The starting design was a 124-residue nanobody with no well-defined position on its target, the medium/long-chain acyl-CoA thioesterase YigI from Actinomycetes. All structures and binding changes described here were predicted by a computational model, not observed in experiments.

Target sequence: MFTIEEGRAVLQAQPFSRLLGTELTEVDADERAVTLQLDLRDELRQQHGFLHGGVIAYLADNALTFAGGLVLGPSVLTGSVNLDYLRPVSAGPVRARATVVEVAGRTAICAVQVSSADDVCAVAQGRVRLVG

Starting nanobody: QVQLVESGGGSVQAGGSLRLSCAASGSLSDAEFVAWFRQAPGKGREGVAVISYKTYYGDAVKGRFTISQDNAKNTLYLQMNSLKPEDTAMYYCAAGYYDPRYSASSGLLFKIYWGQGTQVTVSS

Here is the predicted structure of the unmutated complex.
């Protein structure tokens, strides 16, 4: 299990996360939860001005992977991401809060809520596996 | 395999200074991050200072501690100034490397190596 400072070091080693400006804002060991956050800027918008769905997918993917890493350790792979888009996002900050639903052996099942303000704009579930 | 060995801990009066060193058996310049962590009695391990893409400091030590890396000596340092009794803890060196055994589009894929720790005690 890693601290918020360990998580930040890992996040900052990801070139795509640096490009997007993603921040790790919460690690809650008791609730087995992490929160990733980013701000909107023009480069992240799709052709109608909303946050691009690919950025939402990235945020959900990375958040659930960090949640799995919290309980399994930092050498993990993402096995699956199932994402449902619920509403468009026009303003930031955008937050993805991922929680561990269950751990079975070397696998963690994680759930994510992606929100802007207090509105949930996407939900996801995914599978993270410890390697090695 | 990377071994990390801390040195420079000890006892000091409040207001004093110490410099911790961490010698590594593997290249620190190849690490994705290098860091100092600490664990005080009855508390969880917390990050003190991290060199990654950016350098981070924990709020409690910002302005007083400085992390630095000497690649020629393959050594990580923590300069600790204006020490307080609250800084009393076991201090650990850490280095995180990308795990080269796996290629994947999604995952964290890090191996983190830890030192054994060096005790810092700050008396009033």
């Amino acid at each position: 299990m890693f601290t918020i400072e360990e998580g930040r070091a890992v996040l900052q080693a990801q070139p795509f996360s640096r490009l997007l400006g993603t921040e790790l804002t919460e690690v809650d060991a008791d609730e087995r939860a992490v929160t990733l956050q980013l701000d909107l800027r023009d480069e992240l918008r799709q052709q109608h001005g909303f946050l691009h769905g690919g950025v939402i997918a990235y945020l959900a993917d990375n958040a659930l992977t960090f949640a799995g890493g919290l309980v399994l350790g930092p050498s993990v792979l993402t096995g699956s991401v199932n994402l449902d888009y619920l509403r468009p996002v026009s303003a930031g900050p955008v937050r993805a809060r991922a929680t561990v639903v269950e751990v079975a052996g070397r696998t963690a099942i994680c759930a994510v809520q992606v929100s802007s303000a207090d509105d949930v704009c996407a939900v996801a579930q995914g599978r993270v596996r410890l390697v090695g | 395999q990377v071994q990390l060995v801390e040195s420079g801990g000890g006892s000091v009066q409040a207001g004093g200074s110490l410099r911790l060193s961490c010698a590594a058996s593997g290249s620190l310049s190849d690490a994705e991050f290098v860091a100092w962590f600490r664990q005080a009695p009855g508390k969880g391990r917390e990050g003190v200072a991290v060199i990654s893409y950016k350098t981070y400091y924990g709020d409690a030590v910002k302005g007083r501690f400085t992390i630095s890396q000497d690649n020629a000596k393959n050594t990580l340092y923590l300069q600790m100034n204006s020490l307080k009794p609250e800084d009393t803890a076991m201090y650990y060196c850490a280095a995180g490397y990308y795990d080269p055994r796996y290629s994947a589009s999604s995952g964290l894929l890090f191996k983190i190596y830890w030192g054994q720790g060096t005790q810092v005690t700050v008396s009033s």

Each round introduced mutations into the template, the best design up to that point.

Round 1 tried Y53Q/L109A, in CDR2 and CDR3, and the pair was expected to hurt binding. Both mutations removed nonpolar surface, but neither design could be placed reliably on the target, so no contact explained the decline. The starting design remained the template.

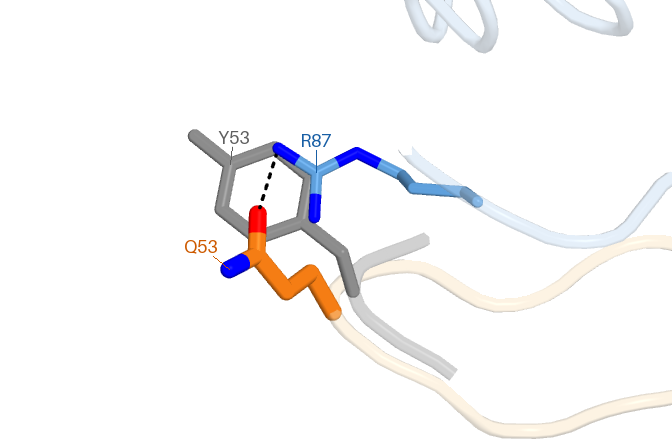
Y53Q near target Arg87, with the old binder laid onto the new pose, the old side chain gray, the new one orange and the target blue. Each close-up shows one of several predicted models, with close polar atoms joined by dashes; some don't hold up in repeat predictions, and the text doesn't count them.

In round 2, E32L/F110T was predicted to stabilize the complex and became the template. The nanobody now took a definite pose. In CDR3, Thr110 rested against target Val10 and made main-chain hydrogen bonds with target Pro74 and Ser75, while Leu32 in CDR1 grazed target Ala13. The smaller threonine may have let the backbones approach, and removing a charge near a nonpolar patch may also have helped, but neither mutation was tested alone.

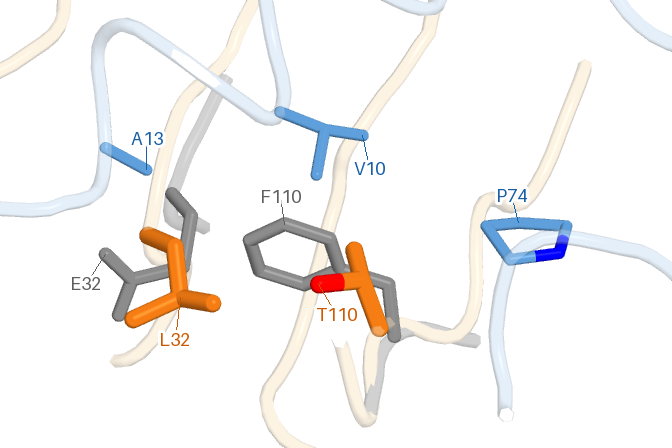
F110T and E32L with target Val10, Ala13 and Pro74.

Round 3, S52T/S106G, left predicted binding about unchanged. In CDR2, Ser52 had only brushed target Gln12 and Ala13, whereas threonine packed against Gln12. In CDR3, Ser106 had hydrogen-bonded to target Thr78 through both backbone and side chain, whereas glycine merely skimmed Leu77 and Thr78. A gain may have offset a loss. The template stayed as it was.

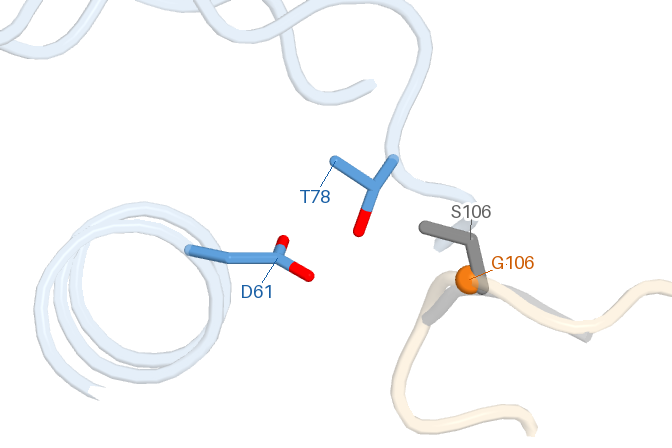
S106G with target Asp61 and Thr78.

L108Y, in round 4, made the nanobody far less likely to bind, by the model, and was discarded. Its Leu108 had nestled among target Val10, Thr65, Phe66, Pro74 and Val76, pairing its backbone with that of Val76. With tyrosine, no reliable pose remained. This largely nonpolar pocket, between the helices and a strand, probably could not accommodate a longer, rigid ring tipped with a hydroxyl.

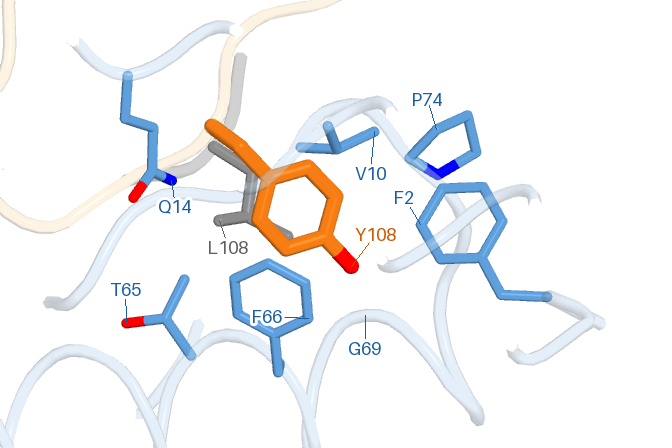
L108Y among target Val10, Thr65, Phe66, Pro74 and their neighbors.

Round 5 introduced G107I, which was predicted to destabilize the complex severely. The binder's Gly107 had hydrogen-bonded through its backbone to target Thr78, and the isoleucine variant had no settled position. A branched side chain presumably found no room where the loop ran so close to the target. Glycine was retained.

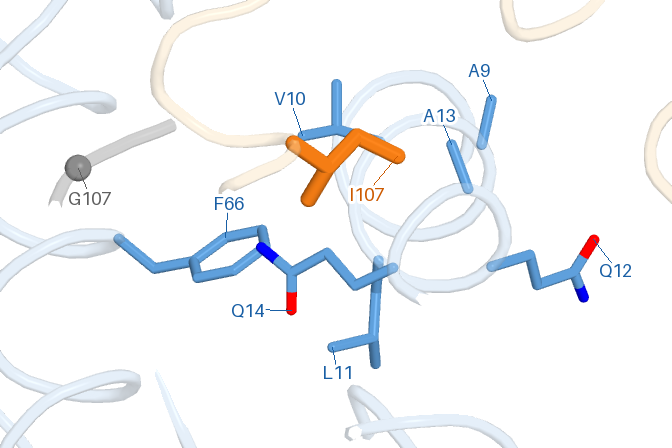
G107I, with the variant laid onto the earlier pose, near target Val10, Ala13, Gln14 and Phe66.

In round 6, L32Y/L108E was far inferior by the score and was set aside. The binder's Leu32 had made only glancing contact with target Ala13, whereas Leu108 had filled the nonpolar pocket. The cost of burying a carboxylate there was the likelier reason that the pose became uncertain, although the tyrosine may have contributed.

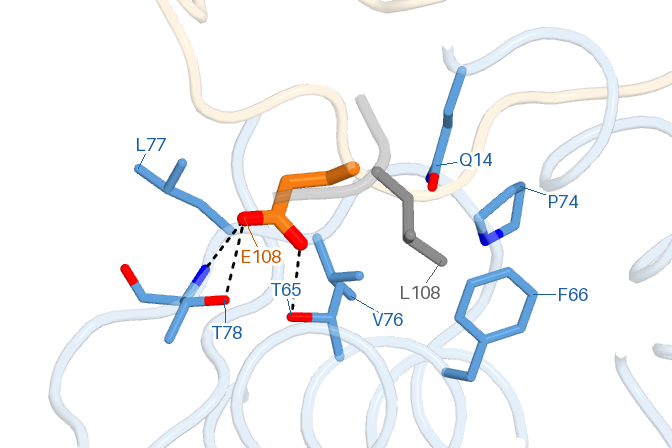
L108E with target Thr65, Phe66, Pro74 and Val76.

The mutations of round 7, Y102G/L109F, were expected to help binding and were carried forward. The binder's Tyr102 had lain against target Leu77 and Val131, and glycine kept only a faint touch on Val131. Phe109 preserved the leucine's backbone bonds to target Pro74 and Val76 and its packing against Leu77, and also reached Val131. The new ring may thus have taken over nonpolar surface vacated by the old one. Elsewhere in CDR3, Asp99 met target Val131 and Ala104 met Leu77, while Gly107 lost its bond to Thr78.

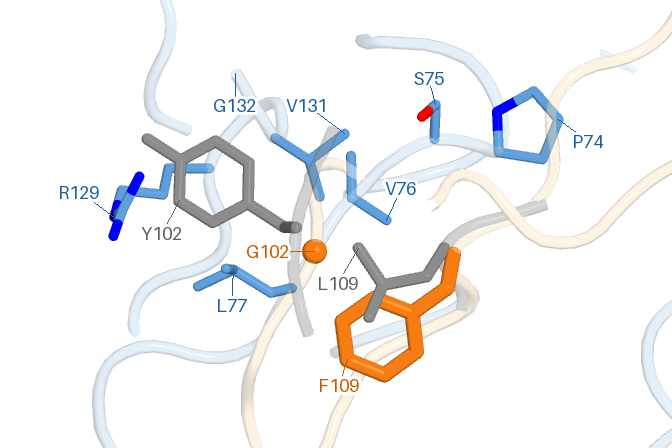
L109F and Y102G with target Pro74, Val76, Leu77 and Val131.

Round 8 combined V50L/S106N, giving a design less likely to bind, by the model, which was dropped. Leu50 contacted target Ala9 just as valine had. In the template, Ser106 hydrogen-bonded through its side chain to target Asp61 and Thr78, but asparagine kept only the backbone pairing with Thr78. The binder's Tyr56 also lost its hydrogen bond to target Gln12. These polar losses plausibly explained the decline.

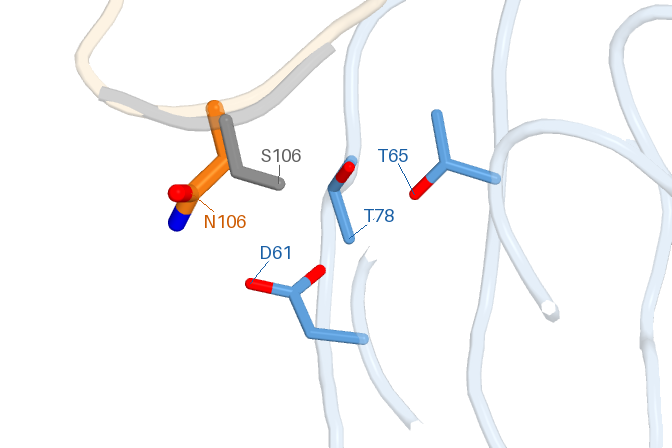
S106N with target Asp61, Thr65 and Thr78.

S52T/Y56T, in round 9, was superior by the score and became the template. The binder's Ser52 had bonded to the backbone of target Ala9, while Tyr56 had both packed against and hydrogen-bonded to target Gln12. Thr52 now assumed both roles at Gln12, leaving Thr56 at the fringe, and Leu32 lost its packing against target Ala13. Threonine, with a hydroxyl and a methyl group, seemed to suit the glutamine, but its appearance in round 3 had brought no net gain, so the credit belonged to the pair.

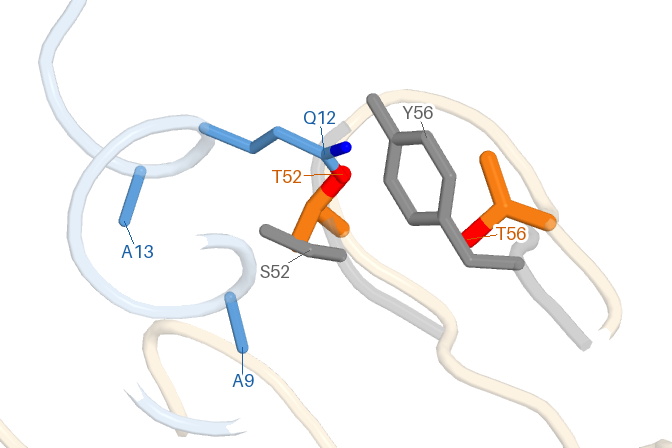
S52T and Y56T with target Ala9, Gln12 and Ala13.

Round 10 tested R101S/S106R, which was expected to hurt binding badly and was not kept. The binder's Arg101 had lain along target Val131 and Gly132, whereas serine scarcely reached Val131. Arg106 held the backbone pairing with target Thr78 but lost the side-chain bonds to Asp61 and Thr78. No salt bridge to Asp61 replaced them, suggesting that a complementary charge was of little use on so long a side chain. Either mutation could have contributed.

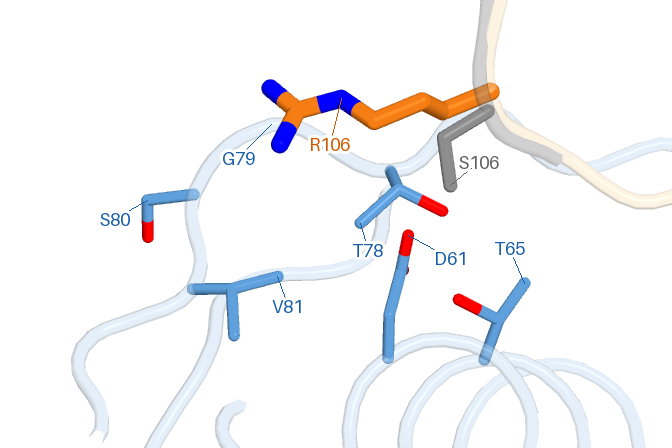
S106R with target Asp61, Thr65 and Thr78 through Val81.

In round 11, Y53R was predicted to destabilize the complex greatly, and the template was unchanged. Tyr53 in CDR2 had leaned on target Arg18, and its replacement left the nanobody without a clear pose. An aromatic ring is a good partner for arginine, whereas a second positive charge was probably repelled.

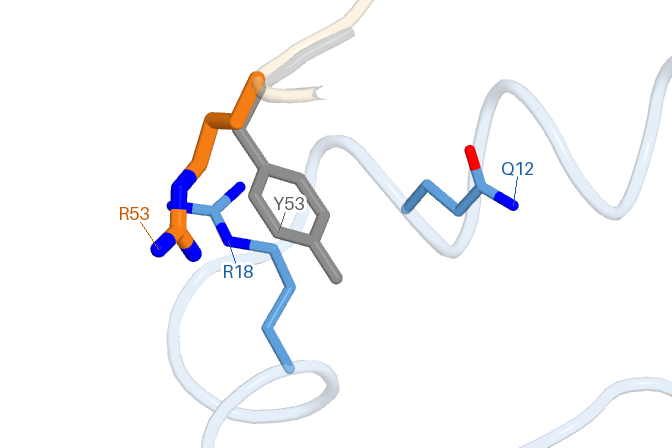
Y53R, with the variant laid onto the earlier pose, beside target Gln12 and Arg18.

Y53L/S106K followed in round 12 and was far inferior by the score. It removed both the ring that met target Arg18 and the hydroxyl that bonded to target Asp61 and Thr78. No dependable pose emerged, and the damage could not be apportioned between the mutations. Neither was kept.

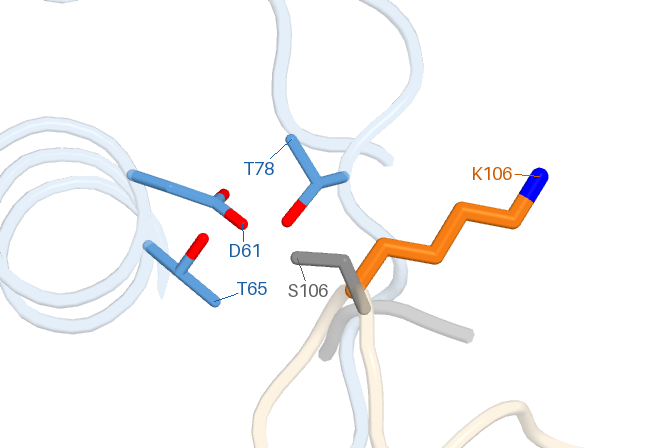
S106K with target Asp61, Thr65 and Thr78.

With S106H/L108V, in round 13, the nanobody was much less likely to bind, by the model, and the template stood. Histidine put a ring where the small serine had bonded to target Asp61 and Thr78, and valine shortened the side chain that had reached target Val10 and Phe66. Crowding at one site, underfilling at the other, or both could have explained why the pose became indistinct.

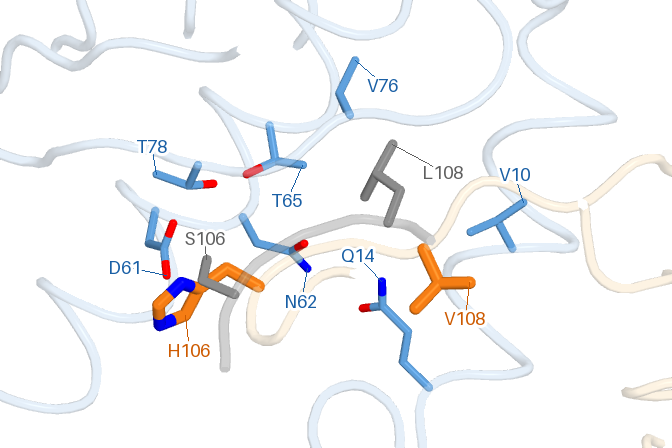
L108V and S106H with target Val10, Asp61, Thr65, Val76 and Thr78.

Round 14 made the single mutation Y98K, which was predicted to stabilize the complex greatly and was adopted. Neither tyrosine nor lysine at this CDR3 position made a lasting contact with the target. Elsewhere, framework Arg45 gained a salt bridge to target Glu6, Leu32 regained its packing against target Ala13, and Thr52 met target Ala9, while Arg101 released target Gly132. The effect appeared indirect, perhaps through loop shape or a better charge match with the acidic start of the target's first helix, but the contacts did not establish a mechanism.

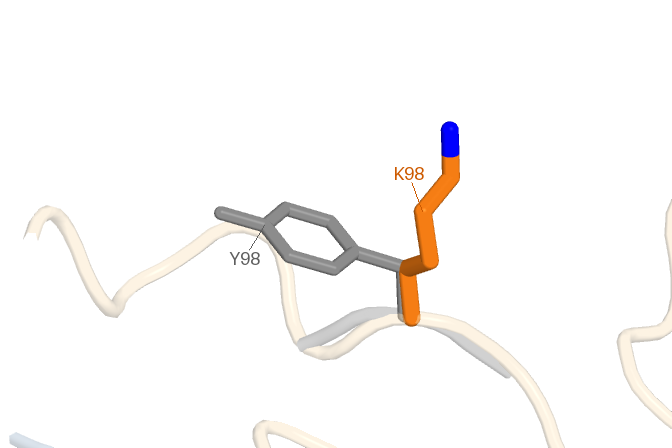
Y98K, with no target residue close enough to be drawn.

In round 15, G107A was expected to hurt binding severely and was rejected. The binder's Gly107 had lightly touched target Gln14, Thr65, Val76, Leu77 and Thr78, yet one added methyl group left the pose unresolved. Together with the isoleucine result, this suggested either a space too tight for a side chain or a backbone conformation that only glycine adopts easily.

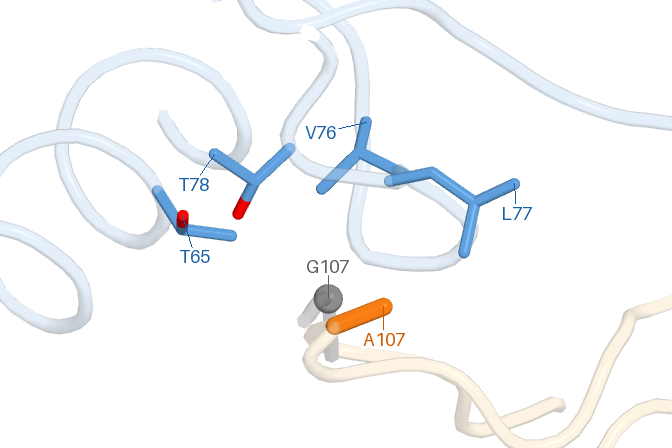
G107A with target Thr65, Val76, Leu77 and Thr78.

Round 16 tried L108F/T110F, which was far inferior by the score and was not carried forward. The binder's Leu108 and Thr110 had both contacted target Val10 while bonding to the backbone between Pro74 and Val76, and the variant could not be placed with confidence. The rings probably crowded this region, consistent with L108Y and with the unsettled starting design, which also carried Phe110.

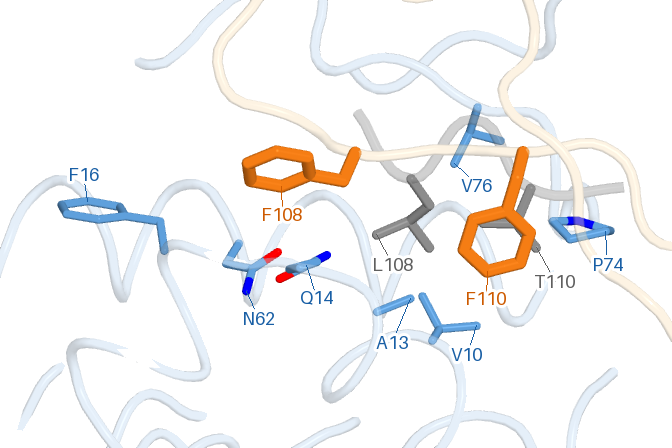
L108F and T110F with target Val10, Ala13, Pro74, Val76 and their neighbors.

The best design overall was that of round 14, carrying E32L/S52T/Y56T/Y98K/Y102G/L109F/F110T. It had a well-defined interface and was far more likely to bind, by the model, than the starting nanobody.

Final nanobody: QVQLVESGGGSVQAGGSLRLSCAASGSLSDALFVAWFRQAPGKGREGVAVITYKTTYGDAVKGRFTISQDNAKNTLYLQMNSLKPEDTAMYYCAAGYKDPRGSASSGLFTKIYWGQGTQVTVSS

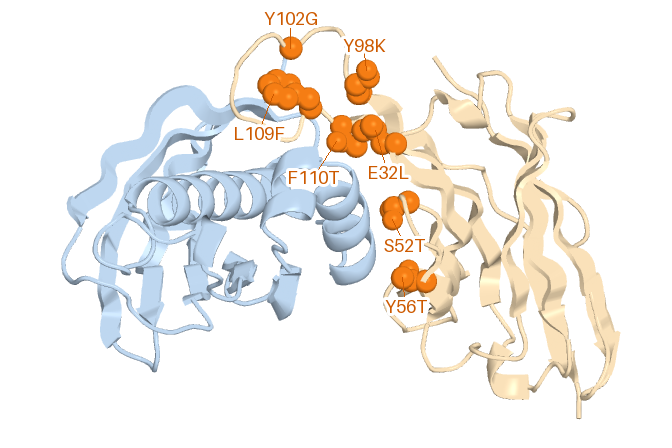
The whole final complex, with the target pale blue, the binder pale orange and the side chains that differ from the start as orange spheres.

The predictions favored a binder whose CDR3 paired its backbone with the target's stretch from Pro74 to Thr78, through binder positions 106, 108, 109 and 110. Along that segment they preferred glycine at 107 and leucine at 108, seated in the pocket around target Val10 and Phe66. Position 106 appeared to need a small residue, with serine able to bond to target Asp61 and Thr78. Threonine at 110 and phenylalanine at 109, the latter covering target Leu77 and Val131, were each favored as part of a pair, with Leu32 and Gly102 respectively.

Around this core, the favored binder offered Thr52 to target Gln12, the Tyr53 ring to Arg18 and Phe33 to Ala9. Its framework residues Phe37, Arg45 and Trp114 gathered at target Glu6, and lysine was preferred to tyrosine at binder position 98 despite making no steady contact. The clearest things to avoid in the binder, by the model, were a side chain at 107, tyrosine at 108 and arginine at 53. Other replacements of Leu108 and residues larger than serine at 106 were also disfavored, although they were tested only alongside other mutations.